A lone phenylalanine sits in the C-terminal tail of the target, the thiamine biosynthesis protein ThiS from Alphaproteobacteria. The binding site takes in this tail, nearby loops, and a stretch of β-sheet where aliphatic side chains are bordered by charged ones. The binder is a 118-residue nanobody (VHH).

Target sequence: MTENKTLLAIRVNGKAAETQAVTISDLLAERGLDITRPGIAVAVNRKVVPRAAWPNTPLAPQDEIEIVQPFSGG

Starting nanobody: EVQLVESGGGLVQPGGSLTLSCAASGFTFSDFHTAWYRQAPGKKRELVAGVLASGVTFYMDSVKGRFTISRDNAKNSVYLQMNSLRAEDTAVYYCAAQSVTDDSLEYWGQGTLVTVSS

Computed backbone of the complex, before any changes:
């Protein structure tokens, strides 16, 4: 099976993005976030996705994803 | 000048309630995700609850069912209603905002102390 890796067109925090990520966990890792870090929150299509569900929640075309990252000063 | 100003902290008995308020100025509040963080002595600062620019709310497991976050974009304010307070809720509580369109842009308040003690 040499099928292509489909890029999904999604939105993250209001910005258009394309991703090869399959799940929320994959998306967070692709964006450089450690999914074990406290302080991260994710919503998909205006519904909060709990941390325990991130590895098993698939992304779909045109998903609207909102990520709150841990803040750090300079 | 950008400001986030917390108020409402104080001393309260276990089982009591407090409402924290955070007033924002100097930026377009509706374009930011907002959240409350807290830091207890000797511990890392931790997320407590947040309300996204879209109005979606979320809570850490330790406060679900006891705390309610809300925001009022017309008043540039975010609130944290804290009920059924416990000694482990003692901390400095910080209001924070993160730009929806520029996630490197973040603002913090100075904090308000909540002490839960008999």
């Amino acid at each position: 099976m040499t099928e292509n890796k489909t890029l999904l067109a999604i939105r993250v925090n209001g910005k258009a993005a394309e991703t090869q990520a399959v799940t929320i966990s994959d998306l967070l890792a692709e964006r450089g976030l450690d999914i074990t870090r406290p302080g991260i929150a994710v919503a998909v299509n205006r519904k909060v996705v709990p941390r325990a569900a991130w590895p098993n929640t698939p992304l779909a075309p045109q998903d609207e994803i909102e990520i709150v990252q841990p803040f750090s000063g300079g | 000048e950008v400001q986030l100003v917390e108020s409402g902290g104080g001393l309260v008995q276990p089982g009591g309630s407090l409402t924290l308020s955070c007033a924002a100025s100097g930026f377009t509040f509706s374009d930011f995700h907002t959240a409350w963080y807290r830091q207890a002595p000797g511990k890392k600062r931790e997320l407590v609850a947040g309300v996204l620019a879209s109005g979606v709310t979320f809570y850490m497991d330790s406060v679900k069912g006891r705390f309610t976050i809300s925001r009022d974009n017309a008043k540039n304010s975010v609130y944290l209603q804290m009920n059924s307070l416990r000694a482990e809720d003692t901390a400095v509580y910080y209001c924070a905002a993160q730009s929806v369109t520029d996630d490197s842009l973040e603002y913090w308040g100075q904090g308000t102390l909540v002490t839960v003690s008999s």

Residues are numbered sequentially along each chain, not by an antibody scheme. Every structure and binding outcome here is computed, and none has been measured.

In the starting model, the nanobody's CDR3 and framework Trp108 meet that phenylalanine, target Phe71, while CDR1 and CDR2 lie against the sheet around target Glu66 and Val68. Each variant makes one or more replacements in the current lead, which at first is the starting nanobody.

## His33 to Arg

His33 to Arg is predicted to bind more weakly than the current lead. The histidine, in CDR1, rests against target Val68, and with arginine the complex cannot be modelled reliably. A long, charged side chain may be hard to fit beside this nonpolar residue.

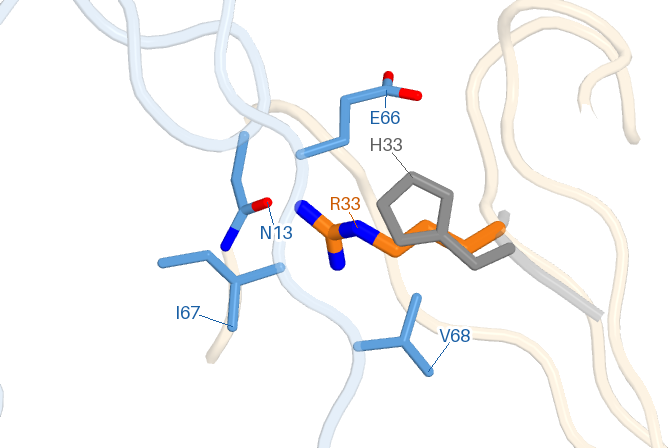
His33 to Arg near target Asn13, Glu66, Ile67 and Val68, with the old side chain gray, the new one orange and target residues blue. Each close-up shows one of several predicted models, with close polar atoms joined by dashes; only those that persist from model to model count as bonds in the text.

## Thr101 to Asp

The Thr101 to Asp variant is compared with the current lead, and its predicted binding is judged equivalent. In CDR3, threonine only grazes target Asn13 and Lys15, and aspartate grazes just Lys15, forming no salt bridge. Binder Val100 also loses contact with target Asn13. The replacement is not kept.

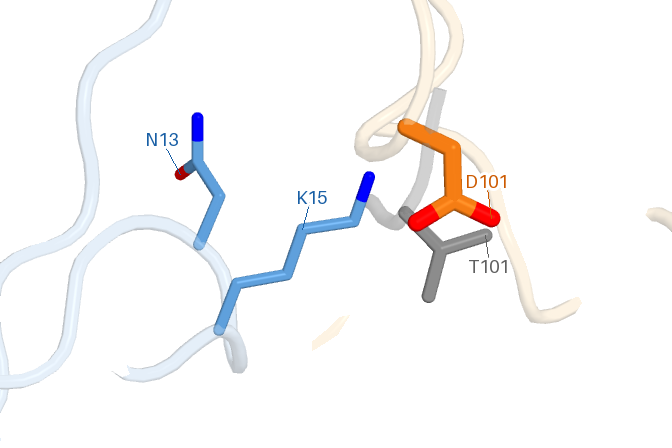
Thr101 to Asp beside target Asn13 and Lys15.

## Asp103 to Tyr and Glu106 to Ser

In the predictions, Asp103 to Tyr with Glu106 to Ser appears neutral, and neither is carried forward. Within CDR3, Tyr103 trades a hydrogen bond to target Gln69 for packing against it. Ser106 preserves glutamate's contacts with target Phe71 and Ser72, so these seem not to need a charge. Binder Ser104 and Trp108 add hydrogen bonds to target Ser72, with no net benefit.

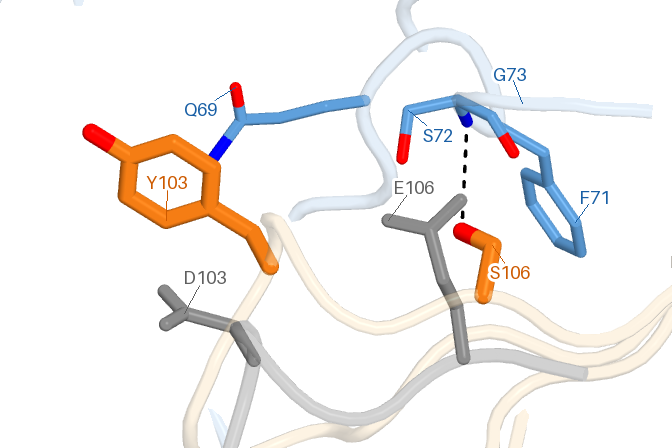
Asp103 to Tyr and Glu106 to Ser with target Gln69, Phe71, Ser72 and Gly73.

## Gln98 to Tyr

Relative to the current lead, Gln98 to Tyr seems to disfavor the modelled complex. This CDR3 glutamine hydrogen-bonds to the backbone of target Gln69 and lies against Phe71. The variant has no dependable placement, but a rigid ring probably cannot reproduce the amide's bond in the same space.

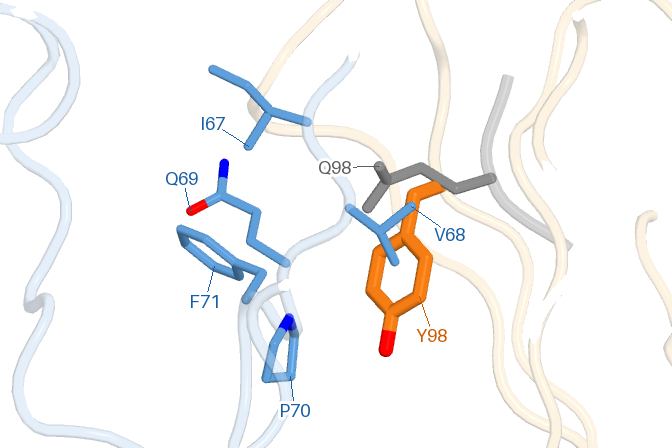
Gln98 to Tyr alongside target residues Ile67 through Phe71.

## Val100 to Tyr

Val100 to Tyr and the current lead come out equivalent in predicted binding. The CDR3 valine touches target Asn13, and tyrosine reaches Gly14 as well. That turn may offer too little nonpolar surface to reward a ring. Valine stays.

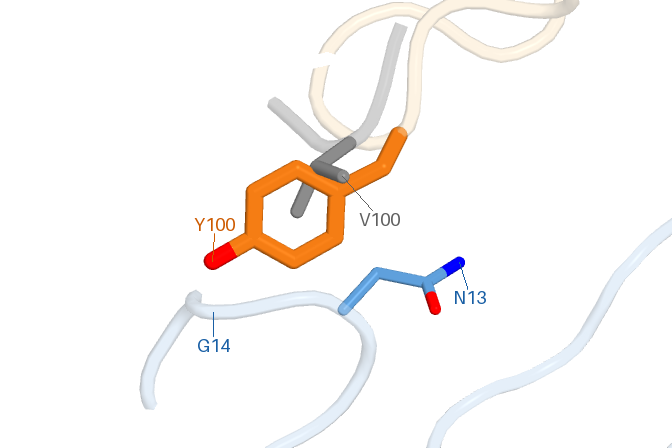
Val100 to Tyr next to target Asn13 and Gly14.

## Gln98 to Lys and Glu106 to Val

The variant combining Gln98 to Lys and Glu106 to Val is judged worse than the current lead in computed binding. Both original residues touch target Phe71 and hydrogen-bond to the backbone on either side of it. The variant yields no trustworthy complex. Losing those bonds is a plausible cause, though the two replacements cannot be separated.

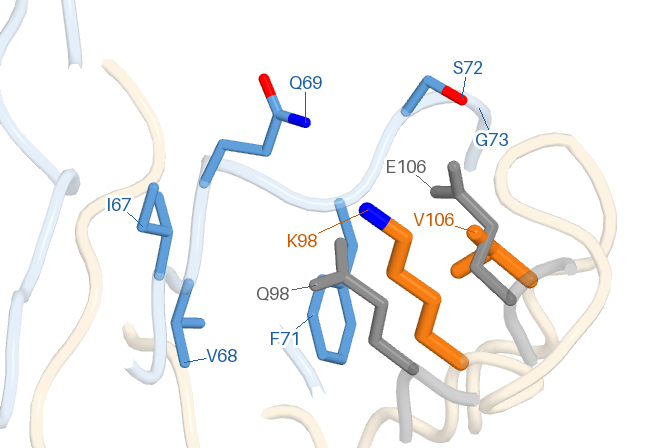
Gln98 to Lys and Glu106 to Val near target Gln69, Phe71 and Ser72.

## Glu106 to Asp

As modelled, Glu106 to Asp appears to make no difference to binding and is not kept. The shorter acid retains the contacts with target Phe71 and Ser72 and adds a hydrogen bond to Ser72. Binder Trp108 gains a bond to that serine's backbone, while binder Val100 leaves target Asn13. Extra hydrogen bonds on the tail may be worth little because water competes for them.

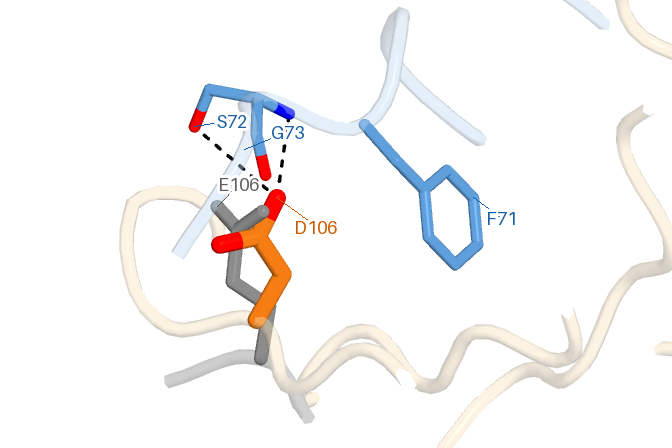
Glu106 to Asp beside target Phe71, Ser72 and Gly73.

## Val56 to Trp and Thr101 to Asp

Relative to the current lead, Val56 to Trp with Thr101 to Asp is predicted to disfavor complex formation. Val56, in CDR2, sits against target Arg46 and Val48, whereas binder Thr101 is peripheral. No reliable arrangement emerges for the variant. Since Thr101 to Asp is neutral alone, tryptophan is the likelier cause, perhaps through crowding.

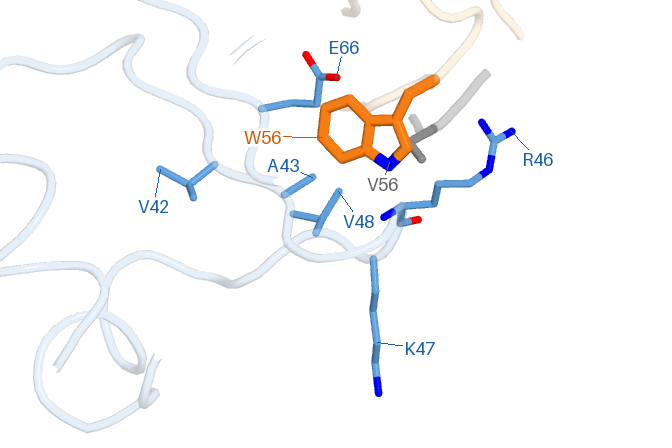
Val56 to Trp near target Ala43, Arg46, Val48 and Glu66.

## Asp103 to Pro

Asp103 to Pro is predicted to bind more strongly than the current lead and is carried forward. Proline gives up aspartate's hydrogen bond to target Gln69 and rests against that residue instead. Tyrosine also packs there, in a pair that brings no gain, so the advantage may come from proline stiffening CDR3 in a suitable shape.

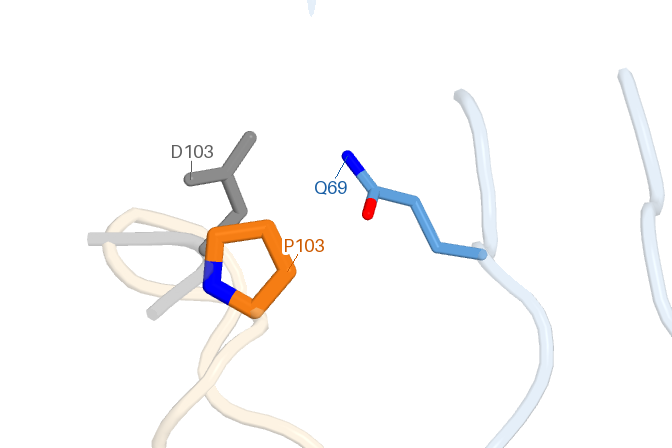
Asp103 to Pro next to target Gln69.

## Leu52 to Phe

The Leu52 to Phe variant is set against the current lead, and its predicted binding is judged far better. Leucine, in CDR2, reaches only target Glu66 and Val68. Phenylalanine keeps these and extends over Ala41, Val42, Ala43 and Ile67, while the backbone of binder Ser54 gains a hydrogen bond to target Glu66. The small alanines probably leave a shallow nonpolar floor that a flat ring covers well. This variant becomes the current lead.

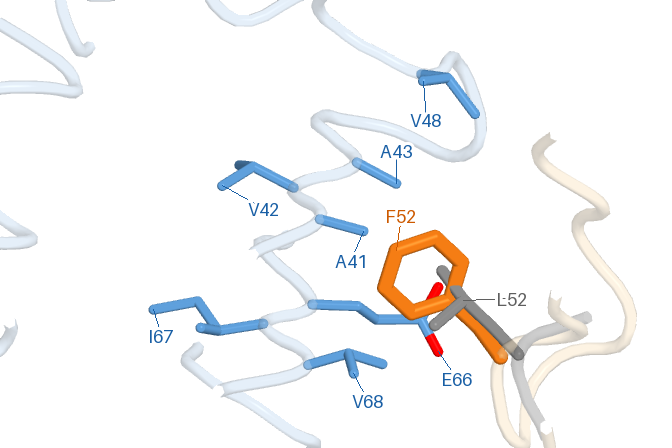
Leu52 to Phe with target Ala41 through Ala43, Val48, and Glu66 through Val68.

## Ala96 to Trp

In the predictions, Ala96 to Trp appears to compromise binding severely. Alanine, at the base of CDR3, touches target Phe71, whereas tryptophan meets Val68 and Gln69. Binder Ala35 and Tyr37 lose their hold on target Phe71, and a new bond from binder Glu106 to its backbone does not compensate. The small alanine seems to leave room for the target's ring.

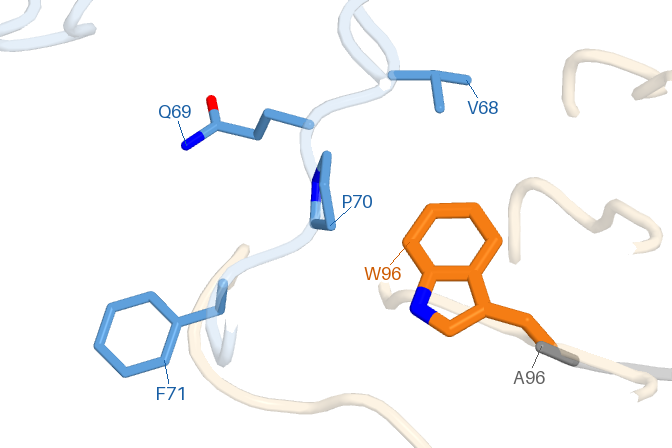
Ala96 to Trp alongside target residues Val68 through Phe71.

## Gln98 to Ser

Relative to the current lead, Gln98 to Ser seems to strongly disfavor the modelled complex. Serine still touches target Phe71 but loses both the packing and the backbone hydrogen bond at Gln69. Binder Val100 also parts from target Asn13. Taken with the tyrosine and lysine variants, this suggests that the position needs glutamine's combination of reach and a neutral amide.

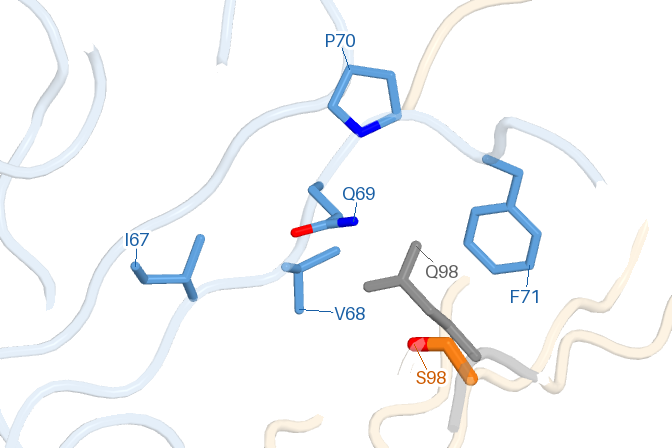
Gln98 to Ser alongside target residues Ile67 through Phe71.

## Phe52 to His and Pro103 to Gln

Phe52 to His with Pro103 to Gln gives far weaker predicted binding than the current lead. Histidine keeps most of the ring's contacts but loses target Ile67. Glutamine adds hydrogen bonds to target Asn13, Ile67 and Gln69, yet these do not rescue the pair. A polar ring on a nonpolar patch, a looser CDR3, or both could be responsible.

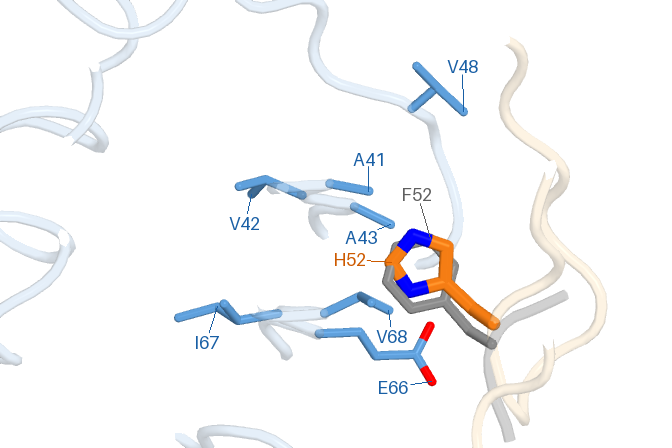
Phe52 to His with target Ala41 through Ala43 and Glu66 through Val68.

## Val56 to Asp

The Val56 to Asp variant is judged far worse than the current lead in computed binding. Valine leans on target Arg46. Aspartate forms no salt bridge there, instead touching target Val48 and bonding to its backbone. Binder His33 loses its hydrogen bonds to target Asn13 and Ile67, and binder Phe52 exchanges target Ile67 for Val48. The charge may nudge the nanobody out of its seat on the sheet.

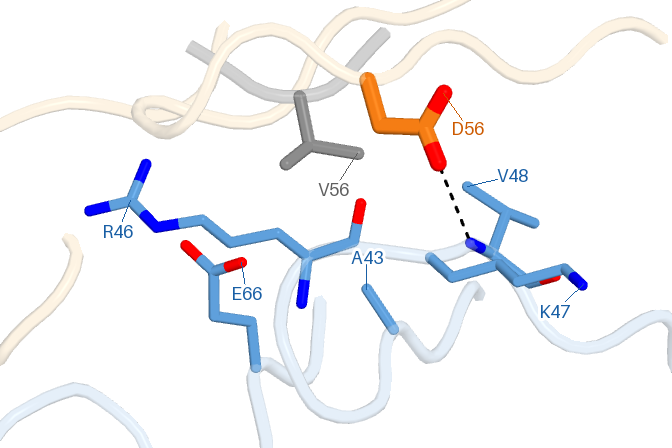
Val56 to Asp near target Arg46, Lys47 and Val48.

## Phe52 to Asn and Thr101 to Gln

As modelled, Phe52 to Asn with Thr101 to Gln appears to compromise binding heavily. The variant cannot be placed on the target with any certainty. Binder Phe52 covers a broad patch of sheet while Thr101 merely brushes target Lys15, so losing the ring is the more plausible cause, though this pair does not isolate it.

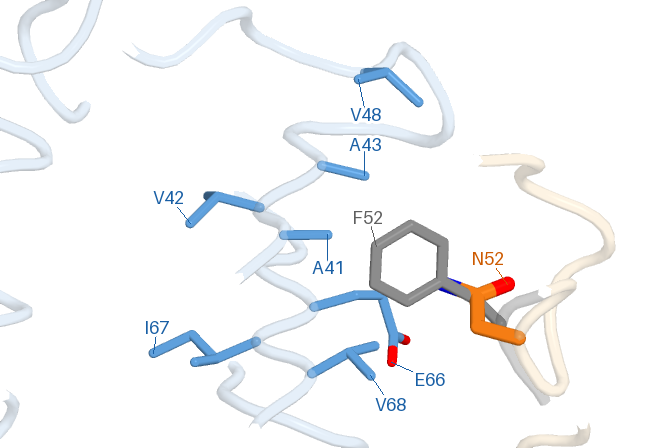
Phe52 to Asn with target Ala41 through Ala43 and Glu66 through Val68.

## Ser54 to Lys and Val56 to His

Relative to the current lead, Ser54 to Lys with Val56 to His is expected to disfavor complex formation greatly. In CDR2, Ser54 hydrogen-bonds to target Glu66 and Arg46. Lysine loses these bonds and, although it forms a salt bridge with target Glu64, brings a positive charge close to Arg46. Histidine meets that arginine as valine does. Binder His33 and Phe52 again lose contacts with target Ile67, suggesting a wider disturbance that cannot be assigned to either replacement alone.

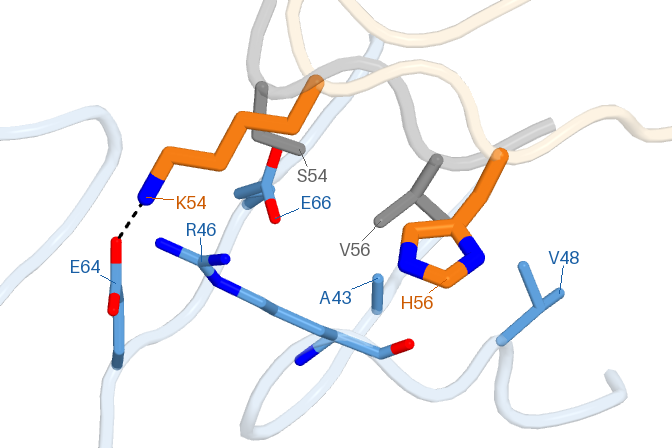
Ser54 to Lys and Val56 to His near target Arg46, Glu64 and Glu66.

## Phe52 to Ser

Phe52 to Ser is predicted to bind far more weakly than the current lead. Serine offers a hydrogen bond to target Glu66 in place of all the ring's packing. Binder His33, Leu47 and Phe58 also lose contacts with target Asn13, Gly39 and Val48, respectively. Nonpolar coverage here appears to support the surrounding interface too.

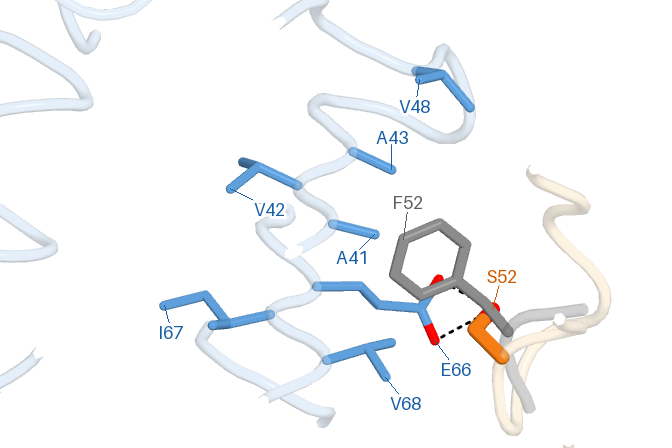
Phe52 to Ser with target Ala41 through Ala43, Val48, and Glu66 through Val68.

## Thr57 to Pro and Glu106 to Thr

The variant with Thr57 to Pro and Glu106 to Thr is judged better than the current lead in predicted binding, and both replacements are kept. Position 57, in CDR2, scarcely reaches target Val48 before or after. Thr106 stays against target Phe71 but drops glutamate's hydrogen bonds to Ser72 and Gly73, whose backbones now bond to binder Trp108 and Arg45, respectively. Proline may steady CDR2, or threonine may let the tail settle against the framework, but neither is tested alone.

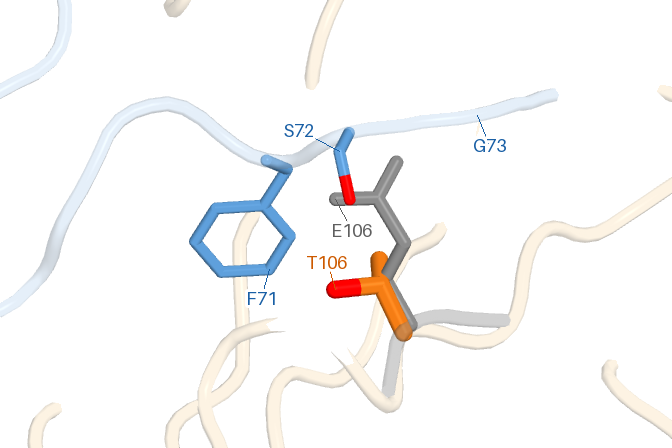
Glu106 to Thr beside target Phe71, Ser72 and Gly73.

## Pro57 to Trp

In the predictions, Pro57 to Trp appears to compromise binding, so proline stays. Both residues only skim target Val48. Elsewhere, binder Arg45 loses its bond to target Gly73 and binder Thr106 picks up target Ser72. The contacts at position 57 do not explain the result.

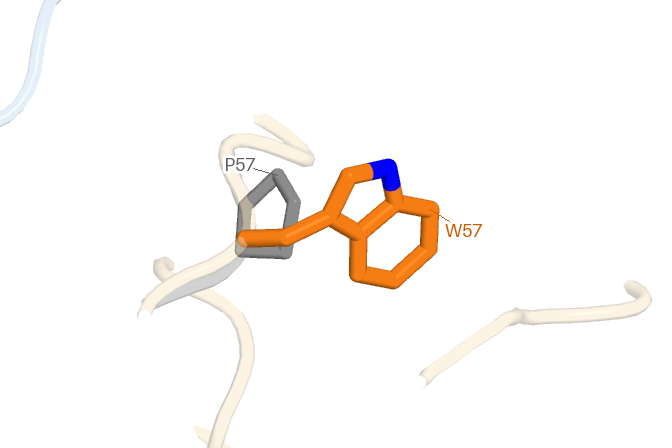
Pro57 to Trp, with no target residue close enough to be drawn.

## The resulting design

The best design overall carries Leu52 to Phe, Thr57 to Pro, Asp103 to Pro and Glu106 to Thr. It is predicted to bind far better than the starting nanobody, and its interface is modelled with confidence.

Final nanobody: EVQLVESGGGLVQPGGSLTLSCAASGFTFSDFHTAWYRQAPGKKRELVAGVFASGVPFYMDSVKGRFTISRDNAKNSVYLQMNSLRAEDTAVYYCAAQSVTDPSLTYWGQGTLVTVSS

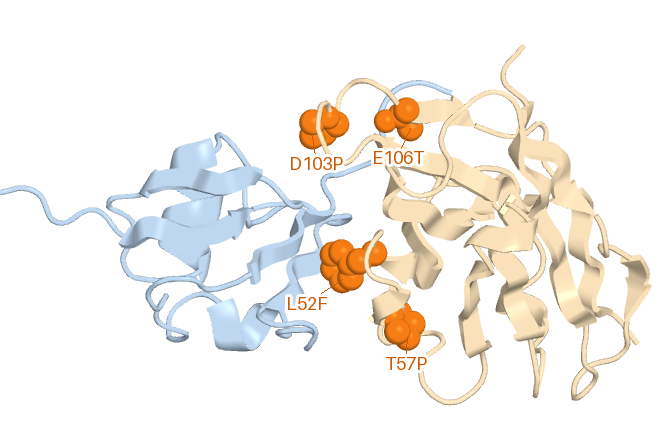
The whole final complex, with the target pale blue, the binder pale orange and the side chains that differ from the start as orange spheres.

## What ThiS wants from a binder

On the target's sheet, the predictions favor a nonpolar aromatic ring at binder position 52, covering target Ala41 through Ala43 and Glu66 through Val68. Around it, they favor keeping binder His33 against target Val68, Ser54 bonded to target Glu66, and a compact Val56 against target Arg46. Variants with polar residues at 52, or with bulky or charged replacements at these neighbors, all fare worse, though several carry a second change.

At the tail, the predictions favor room for target Phe71 among binder Ala35, Tyr37, Ala96, Gln98, Thr106 and Trp108. That means avoiding bulk at 96 and keeping glutamine at 98 to reach the backbone of target Gln69. Binder position 106 accepts several short polar side chains, and the single replacements at 100 and 101 change little.

In the binder's loops, proline is favored at 103, and at 57 together with Thr106. Added hydrogen bonds or a salt bridge do not reliably improve predicted binding, and are best avoided where they cost the fit over the sheet or around target Phe71.